# Side-chain replacements in a minibinder against an archaeal HIT domain-containing protein

Target, a HIT domain-containing protein from Candidatus Pacearchaeota archaeon: MVNEECNFCNEAKLKVGDISSYGSTIIYKIGDEKNGWFATLSPKTGGDPGKDFCIQIMPSSHLQHISDIDTNLDLAKNYGLVFAKLSSAINAIMKEEERHNENSEKVVRIGTYGKSKHPEEHFHVKLFPWAGKIGQPYTVDSTFEHNNIHKDQDGTEFIKMQPVKKTMIPESRYSSLVDKFISLLNN

Starting design, a 69-residue minibinder: EFPYYTKGDIEVALWASRDGRRLNVFVDSGGRERVYTIPWHRGRLTPDQRAELTPAERDVAQDALDDLR

Predicted complex (target, then binder):
Amino acid sequence: MVNEECNFCNEAKLKVGDISSYGSTIIYKIGDEKNGWFATLSPKTGGDPGKDFCIQIMPSSHLQHISDIDTNLDLAKNYGLVFAKLSSAINAIMKEEERHNENSEKVVRIGTYGKSKHPEEHFHVKLFPWAGKIGQPYTVDSTFEHNNIHKDQDGTEFIKMQPVKKTMIPESRYSSLVDKFISLLNN
Amino acid sequence: EFPYYTKGDIEVALWASRDGRRLNVFVDSGGRERVYTIPWHRGRLTPDQRAELTPAERDVAQDALDDLR
């Protein structure tokens, strides 16, 4: 299903190498609209813009929850393939940059999460290098100020959001990462 | 914490409806507050909504929306 108001549905139409209106670059695609997935490199990071980066993996169609992939075998298989390829590419880049996790010699940790902020959200997974210290918290997504609520005139409640502030990755590093990912993922 | 996106006198805050369908974008500068409602997953104000903002206000609002990604 395609939703013209959904930014991820619009991004699914782009080709590898294209840049979305958000500034993400499409680095990989597999499958078609029905059973496909695509991945982007975010232009921003919530971490250190000189070191950190974030990959997002989305289905090509407007799938609202990961549990729905079990009814489409090809969609489920392609998820496994795209997840594995992106994880491997992140690991290769982290090893090249000698950014090994100090607790697991020469092994790069990859943090992932599936999330849904609302019932009509286009499902996505974020993959990123993570070399945080044991016990150090790492904020990965926006949250809600549940004690900060107002009602509009029709009685609808609104909750204030706490976005994760993100910083642009420097242009030269971003371009380098894009080239590396495309090369690793598309031969 | 993260109460607002700010640049100069421009402040932007995002509020999500409890049913998850709408996002209210508050834009305040010079004591003038405007509120715009969009579907949650739109990711951008409409052209008509943007027309009411200065270029600087558009940039701060878009930065806040982009950080929901």
């Amino acid at each position: 299903m395609v939703n013209e108001e959904c930014n991820f549905c619009n991004e699914a139409k782009l080709k590898v190498g294209d840049i979305s209106s958000y500034g993400s670059t499409i680095i990989y695609k597999i499958g078609d609209e029905k059973n496909g997935w695509f991945a982007t490199l975010s232009p921003k990071t919530g971490g250190d813009p000189g070191k950190d980066f974030c990959i997002q993996i989305m289905p090509s169609s407007h799938l609202q929850h990961i549990s729905d992939i079990d009814t489409n075998l090809d969609l489920a298989k392609n998820y496994g393939l795209v997840f594995a390829k992106l994880s491997s590419a992140i690991n290769a880049i982290m090893k090249e940059e000698e950014r090994h996790n100090e607790n697991s010699e020469k092994v790069v940790r990859i943090g992932t999460y599936g999330k849904s902020k609302h019932p009509e959200e286009h499902f996505h997974v974020k993959l990123f290098p993570w070399a945080g210290k044991i016990g150090q918290p790492y904020t990965v997504d926006s949250t809600f100020e549940h004690n900060n609520i107002h009602k509009d005139q029709d009685g609808t409640e609104f909750i204030k959001m706490q976005p994760v502030k993100k910083t642009m990755i420097p242009e030269s590093r971003y371009s380098s990462l894009v080239d590396k990912f495309i090369s690793l993922l598309n031969n | 914490e993260f109460p607002y996106y700010t640049k100069g006198d421009i402040e932007v805050a995002l509020w999500a409806s409890r049913d998850g369908r709408r996002l209210n974008v508050f834009v305040d500068s010079g004591g003038r507050e405007r509120v715009y409602t969009i579907p949650w997953h739109r990711g951008r104000l409409t052209p008509d909504q943007r027309a009411e903002l200065t270029p600087a206000e558009r940039d701060v609002a878009q930065d806040a929306l982009d950080d929901l990604r």

The site centers on a target strand running through E157 to M161, which pairs through backbone hydrogen bonds with the binder's second strand and the loop after it. Binder loops reach the target's N-terminal region and its loop around H118. The binder's C-terminal end lies against target F8, Y22, K44 and K166.

Every structure and every effect on binding described here is computed rather than measured. Each trial applies replacements to the incumbent, the best design so far.

## Trial 1: R22M

R22M leaves predicted affinity about the same. On the binder's third strand, arginine forms a salt bridge with target D154, hydrogen-bonds to T156 and packs against T156 and F158. Methionine keeps only the F158 contact, which suggests that the polar interactions add little net benefit. The starting design remains the incumbent.

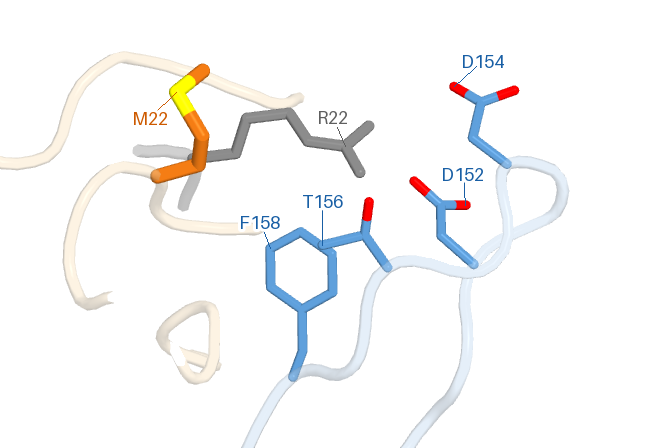
R22M near target D152, D154, T156 and F158, with the old side chain in gray, the new one in orange and target residues in blue. These views use one predicted model apiece and draw its polar contacts as dashes; the text counts only contacts that most of the models share.

## Trial 2: R18L

With R18L, predicted binding is essentially unchanged. This loop position loses its salt bridge with target E157 but keeps the backbone hydrogen bond and packing there, and leucine also reaches target I159. The added nonpolar contact may offset the lost charge pair. The replacement is not kept.

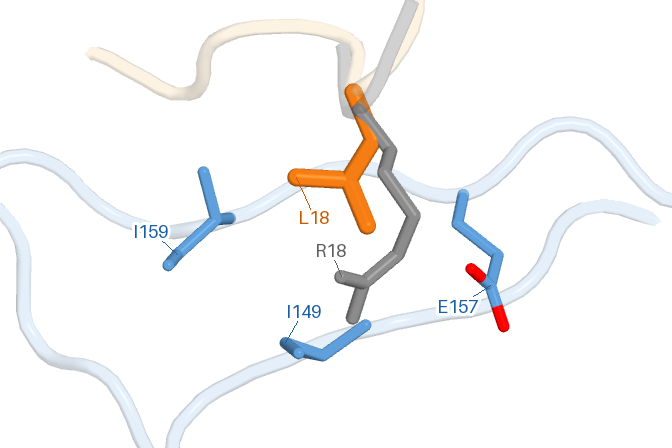
R18L beside target I149, E157 and I159.

## Trial 3: F2R+N24D

F2R+N24D makes no appreciable difference to predicted affinity. Binder F2, in the N-terminal loop, only grazes target E145 and Q162, and arginine finds no lasting partner. On the third strand, aspartate lies against target F158 as the similarly sized asparagine does. The incumbent stands.

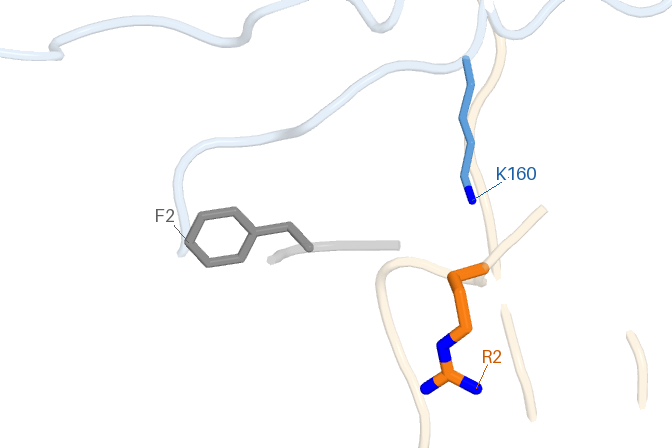
F2R near target K160, with the old binder laid onto the new pose.

## Trial 4: Y4K+D19Y

Y4K+D19Y is predicted to bind far more weakly. In the incumbent's loops, Y4 rests against target K160 and D19 just brushes target P119. The variant cannot be placed reliably on the target, so its contacts are unknown. Lysine beside K160 could be repelled, or tyrosine could disturb the loop at 19, but neither is tested alone. Both are dropped.

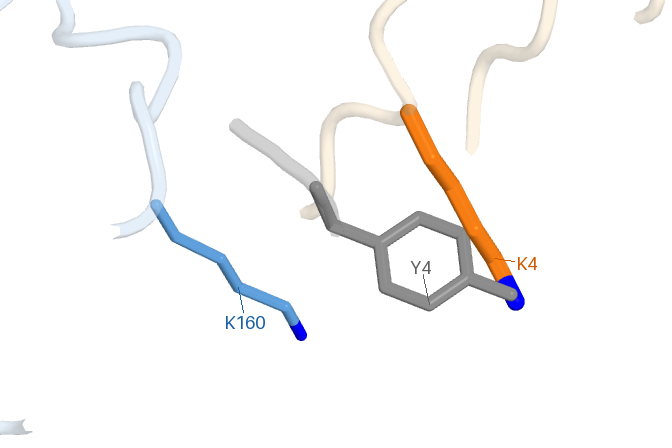
Y4K beside target K160.

## Trial 5: Y5R+R22T

Predicted affinity decreases sharply with Y5R+R22T, and no dependable bound arrangement emerges. Y5, on the binder's first strand, lies against target P163 and K165, a surface that plausibly suits an aromatic ring better than another positive charge. Methionine has already shown that R22's polar contacts can go, but threonine is shorter and may not cover target F158. Either replacement could be responsible, and neither is kept.

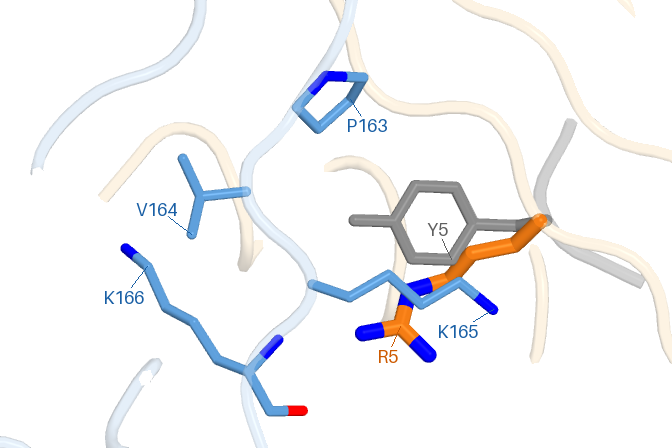
Y5R near target P163, V164, K165 and K166, with the variant laid onto the earlier design's pose.

## Trial 6: F26E

F26E increases predicted affinity. The phenylalanine, on the binder's third strand, makes only glancing contact with target H150, and glutamate has no consistent target contact. The replacement is isolated, but the contacts do not explain its benefit. The F26E design becomes the incumbent.

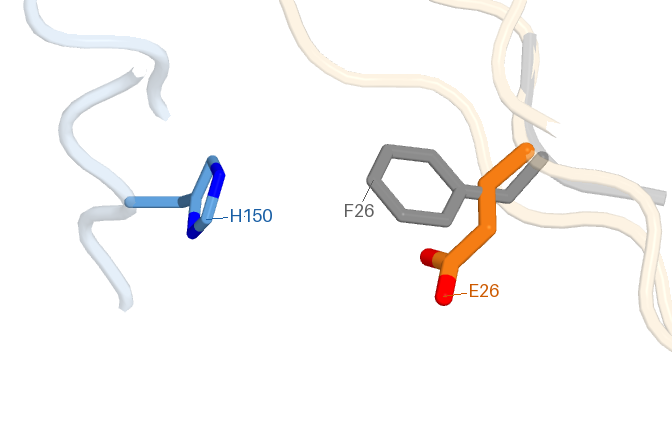
F26E near target H150.

## Trial 7: Y4E+H41E

Y4E+H41E is predicted to bind about as tightly as the incumbent. Binder Y4 is now only marginally in contact with target E145 and K160, and glutamate makes no lasting contact, so the ring seems dispensable here.

At loop position 41, glutamate retains histidine's packing on target C6 and backbone hydrogen bond with N7. It trades contact with target E5 for E121 and a hydrogen bond to the H122 backbone, while binder R42 gains a backbone bond with E5. These exchanges bring no net advantage and are not carried forward.

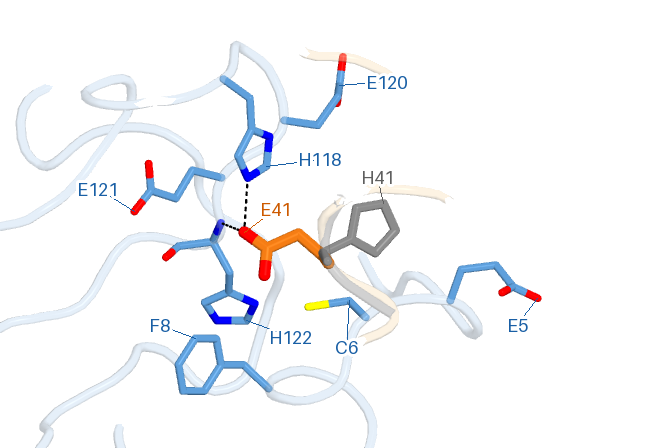
H41E among target E5, C6, F8, H118, E120, E121 and H122.

## Trial 8: A16Q+W40R

The A16Q+W40R variant is predicted to bind more tightly. On the binder's second strand, glutamine keeps alanine's backbone pairing with target I159 and its packing against F144 and M161. At loop position 40, arginine retains tryptophan's contact with target H118 but loses M161.

The longer side chain at 16 may fill space freed by removing the bulky ring. No new contact partner accounts for the gain, however, and neither replacement can be credited alone. Both enter the incumbent.

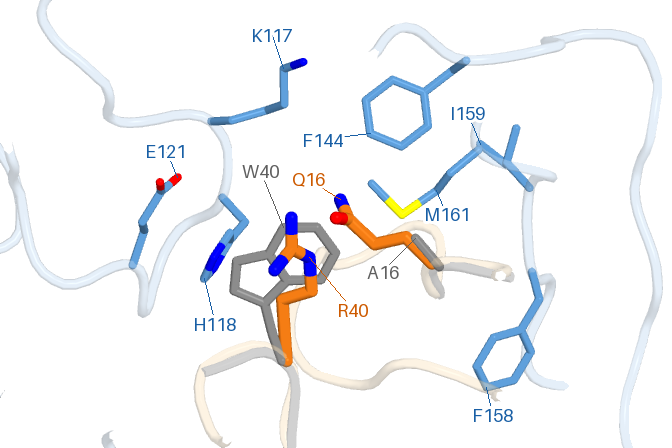
A16Q+W40R near target K117, H118, F144, I159 and M161.

## Trial 9: G20A+R69L

G20A+R69L causes a large decrease in predicted affinity. The binder's terminal R69 packs against target F8 and Y22, forms a salt bridge with E11 and hydrogen-bonds through its backbone to K126. Leucine loses these interactions and merely skims target Y22, K115 and H124. Binder D67 also loses contact with target V164.

At loop position 20, alanine packs on target H118, which glycine only grazes along with P119. Losing arginine's reach and charge is a likely cause of the decline, although replacing a flexible glycine could also strain the loop. The pair is discarded.

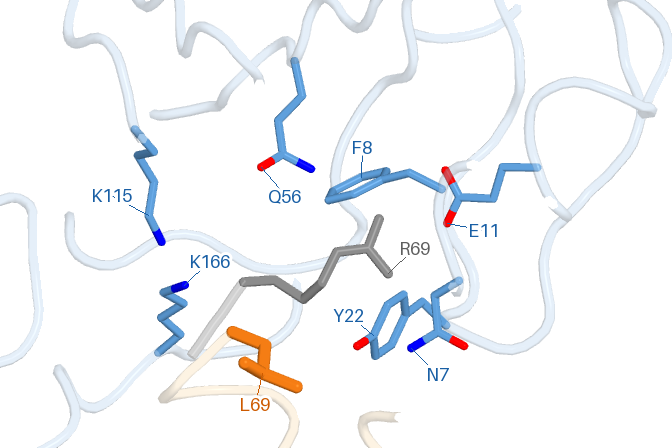
R69L among target N7, F8, E11, Y22, Q56, K115 and K166.

## Trial 10: H41S

Predicted affinity holds steady with H41S. In this incumbent, histidine hydrogen-bonds to target N3 and packs against E5, C6, H62 and E120. Serine keeps the C6 contact and the backbone bond with N7, and hydrogen-bonds to the E120 backbone. Elsewhere, binder Y4 gains contacts with target P163 and K165.

Histidine, glutamate and serine all preserve the N7 bond, so the backbone may matter more than the side chain at 41. H41 stays.

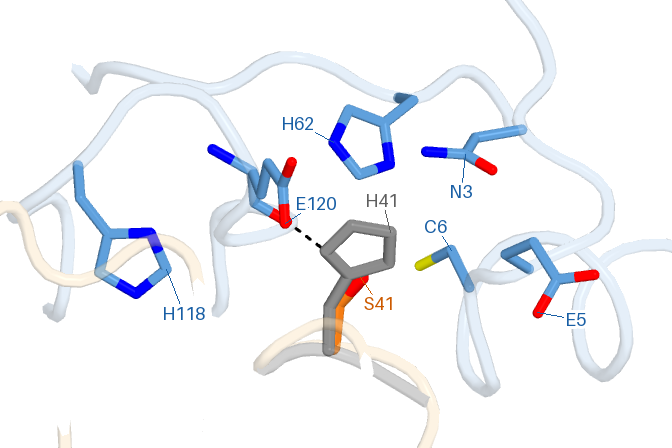
H41S among target N3, E5, C6, H62, H118 and E120.

## Trial 11: D67F

D67F decreases predicted affinity. On the binder's second helix, aspartate forms a salt bridge with target K44 and hydrogen bonds with K166, while packing along V164 to K166. Phenylalanine extends the packing to P163 but loses those polar bonds.

Binder D66 takes over the K44 salt bridge, and binder H41 loses its packing on target E120. The lysine-rich patch appears to suit a carboxylate at 67 better than a ring, even with a neighbor compensating. D67 is retained.

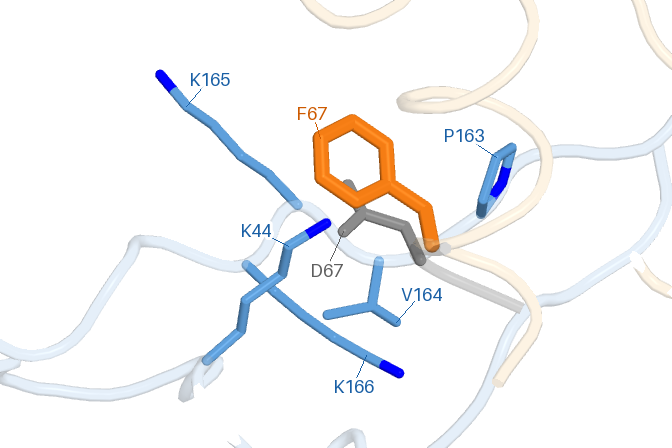
D67F beside target K44, P163, V164, K165 and K166.

## Trial 12: E1Q+W15H

E1Q+W15H is predicted to bind much more weakly. The binder's first residue has little contact to lose, as glutamate only brushes target Q162 and glutamine has no stable partner. On the second strand, W15 spreads across target N148, I149, H150 and F158 to K160. Histidine keeps most of these partners but loses N148 and I149.

Farther away, binder H41 loses packing on target H62 and E120, and binder L68 loses its backbone bond to target K115. The smaller, more polar ring at 15 is the likelier cause, though it is not isolated. The incumbent is unchanged.

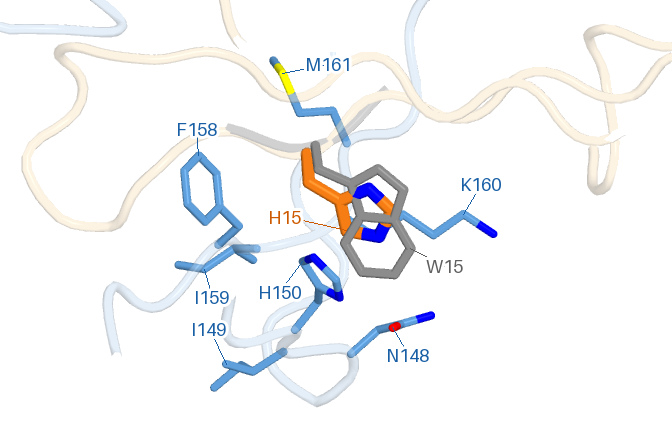
W15H against target N148, I149, H150, F158, I159, K160 and M161.

## Trial 13: Q16M+R40L

With Q16M+R40L, predicted affinity decreases. Methionine keeps glutamine's contacts with target F144, I159 and M161 and adds H118. Leucine packs on H118 as arginine does, while binder D67 loses contact with target V164.

The local contacts do not explain the decline. Making both positions nonpolar does not help here, and Q16 and R40 remain.

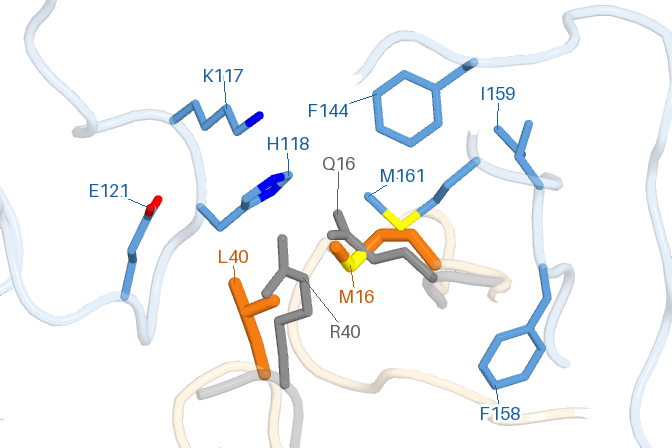
Q16M+R40L near target K117, H118, F144, I159 and M161.

## Trial 14: W15Y+N24L

Predicted affinity increases with W15Y+N24L. Tyrosine covers target H150 and F158 to K160, while leucine adds H150 to asparagine's contact with F158. Binder V35 and T37, on the fourth strand, now reach H150 and F158, respectively. Binder R22 loses its salt bridge with target D154 and its packing on T156, and binder D67 loses target V164.

Tyrosine gives up the same N148 and I149 contacts as histidine, so that loss alone cannot explain trial 12. Better nonpolar coverage of H150 and F158 is a plausible reason for the present gain, with the credit belonging to the pair. Both replacements join the incumbent.

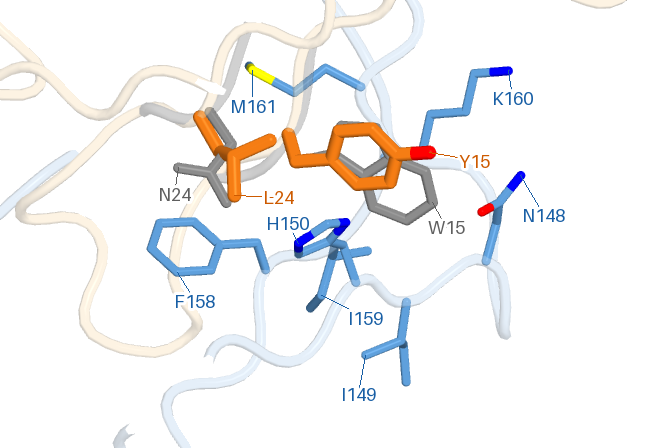
W15Y+N24L near target N148, I149, H150, F158 and K160.

## Trial 15: Q16M+L24P

Q16M+L24P is predicted to bind far more weakly. Methionine again reaches target H118, this time losing M161. Proline keeps contact with target F158 but loses H150. Binder R22 loses its hold on target T156 and F158, and binder R18 no longer packs on target I159.

New bonds from binder R40 to target E121 and from binder R69 to target Q56 do not compensate. Proline lacks a backbone NH and may distort the third strand, but Q16M appears in both this decline and trial 13 and may contribute. Neither is kept.

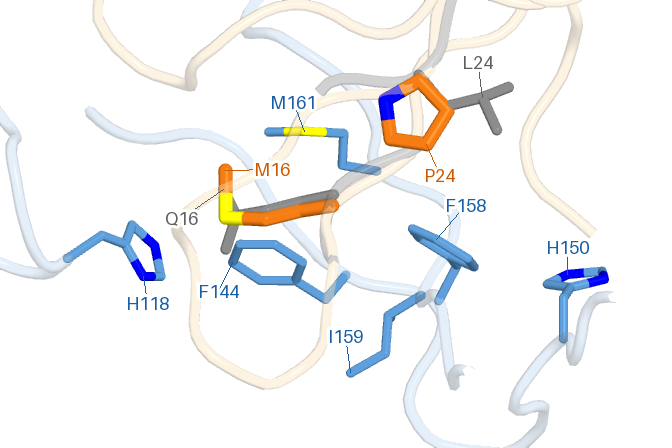
Q16M+L24P near target H118, F144, H150, F158, I159 and M161.

## Trial 16: E1D

E1D has no notable effect on predicted affinity. Neither acidic side chain makes sustained contact with the target, consistent with a terminus that lies outside the interface. The incumbent keeps E1.

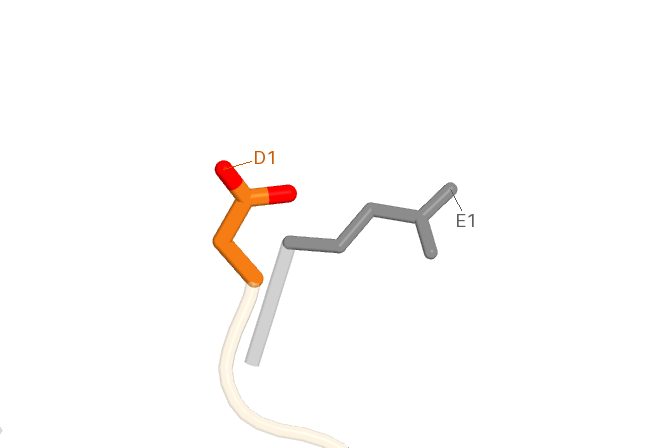
E1D, with no target residue close enough to be drawn.

## Trial 17: R42Y+D66E

R42Y+D66E leaves predicted binding much as it is. At loop position 42, tyrosine exchanges a salt bridge with target E5 for packing against it. On the second helix, the longer glutamate keeps contact with target Y22 and adds a salt bridge to target K44.

Binder R44 gains hydrogen bonds to target E5 and N7, and binder R69 gains one to target Q56. Binder F2 and V35 lose their packing on target E145 and H150, respectively. The gains and losses may cancel, and the incumbent stands.

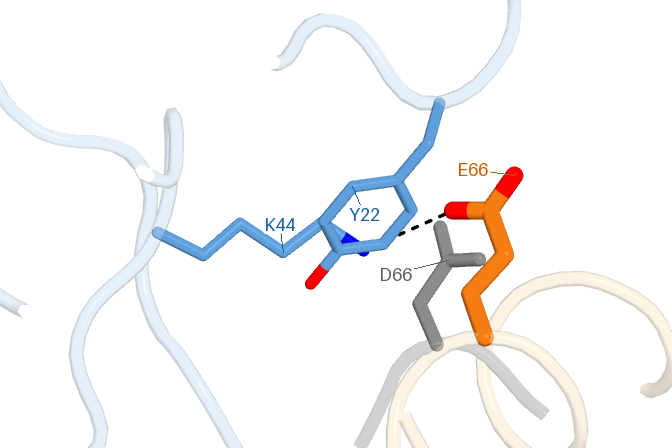
D66E beside target Y22 and K44.

## The final design

The best design comes from trial 14 and carries W15Y+A16Q+N24L+F26E+W40R. It is predicted to bind far more tightly than the starting design, and its interface is modelled with confidence.

Final sequence: EFPYYTKGDIEVALYQSRDGRRLLVEVDSGGRERVYTIPRHRGRLTPDQRAELTPAERDVAQDALDDLR

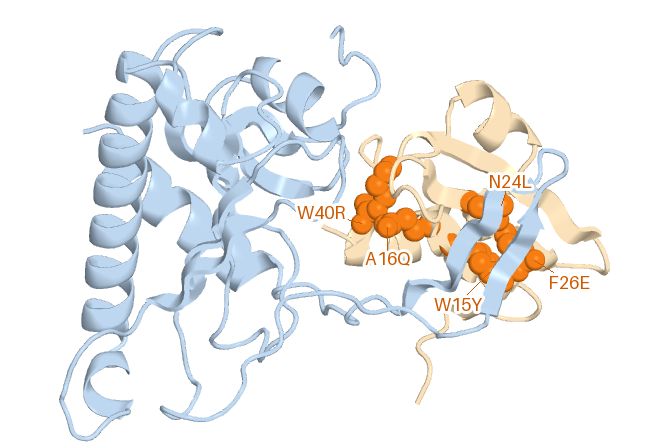
The whole final complex, with the target in pale blue, the binder in pale orange and side chains that differ from the start as orange spheres.

## What this target wants from a binder

The predictions favor backbone pairing from binder positions 14, 16 and 18 to target M161, I159 and E157. Beside it, they favor aromatic Y15 together with nonpolar L24, covering target H150 and F158 with help from binder V35 and T37. Polar Q16 with R40 is preferred to either nonpolar pairing tried, even though R40 lies near the like-charged target K117. Glutamate is preferred to phenylalanine at binder position 26, for reasons the contacts do not reveal.

At the binder's C-terminal end, the predictions favor acidic D67 against target K44 and K166. They also support keeping R69, which combines packing on target F8 and Y22 with a salt bridge to E11, and the Y5 ring against target P163 and K165, although neither is tested alone. Binder positions 1, 2, 18, 41, 42 and 66 tolerate at least some side-chain change.

The clearest single replacement to avoid is D67F. The predictions also disfavor Y4K+D19Y, Y5R+R22T, G20A+R69L, E1Q+W15H and both pairs containing Q16M, particularly the one that puts proline into the third strand.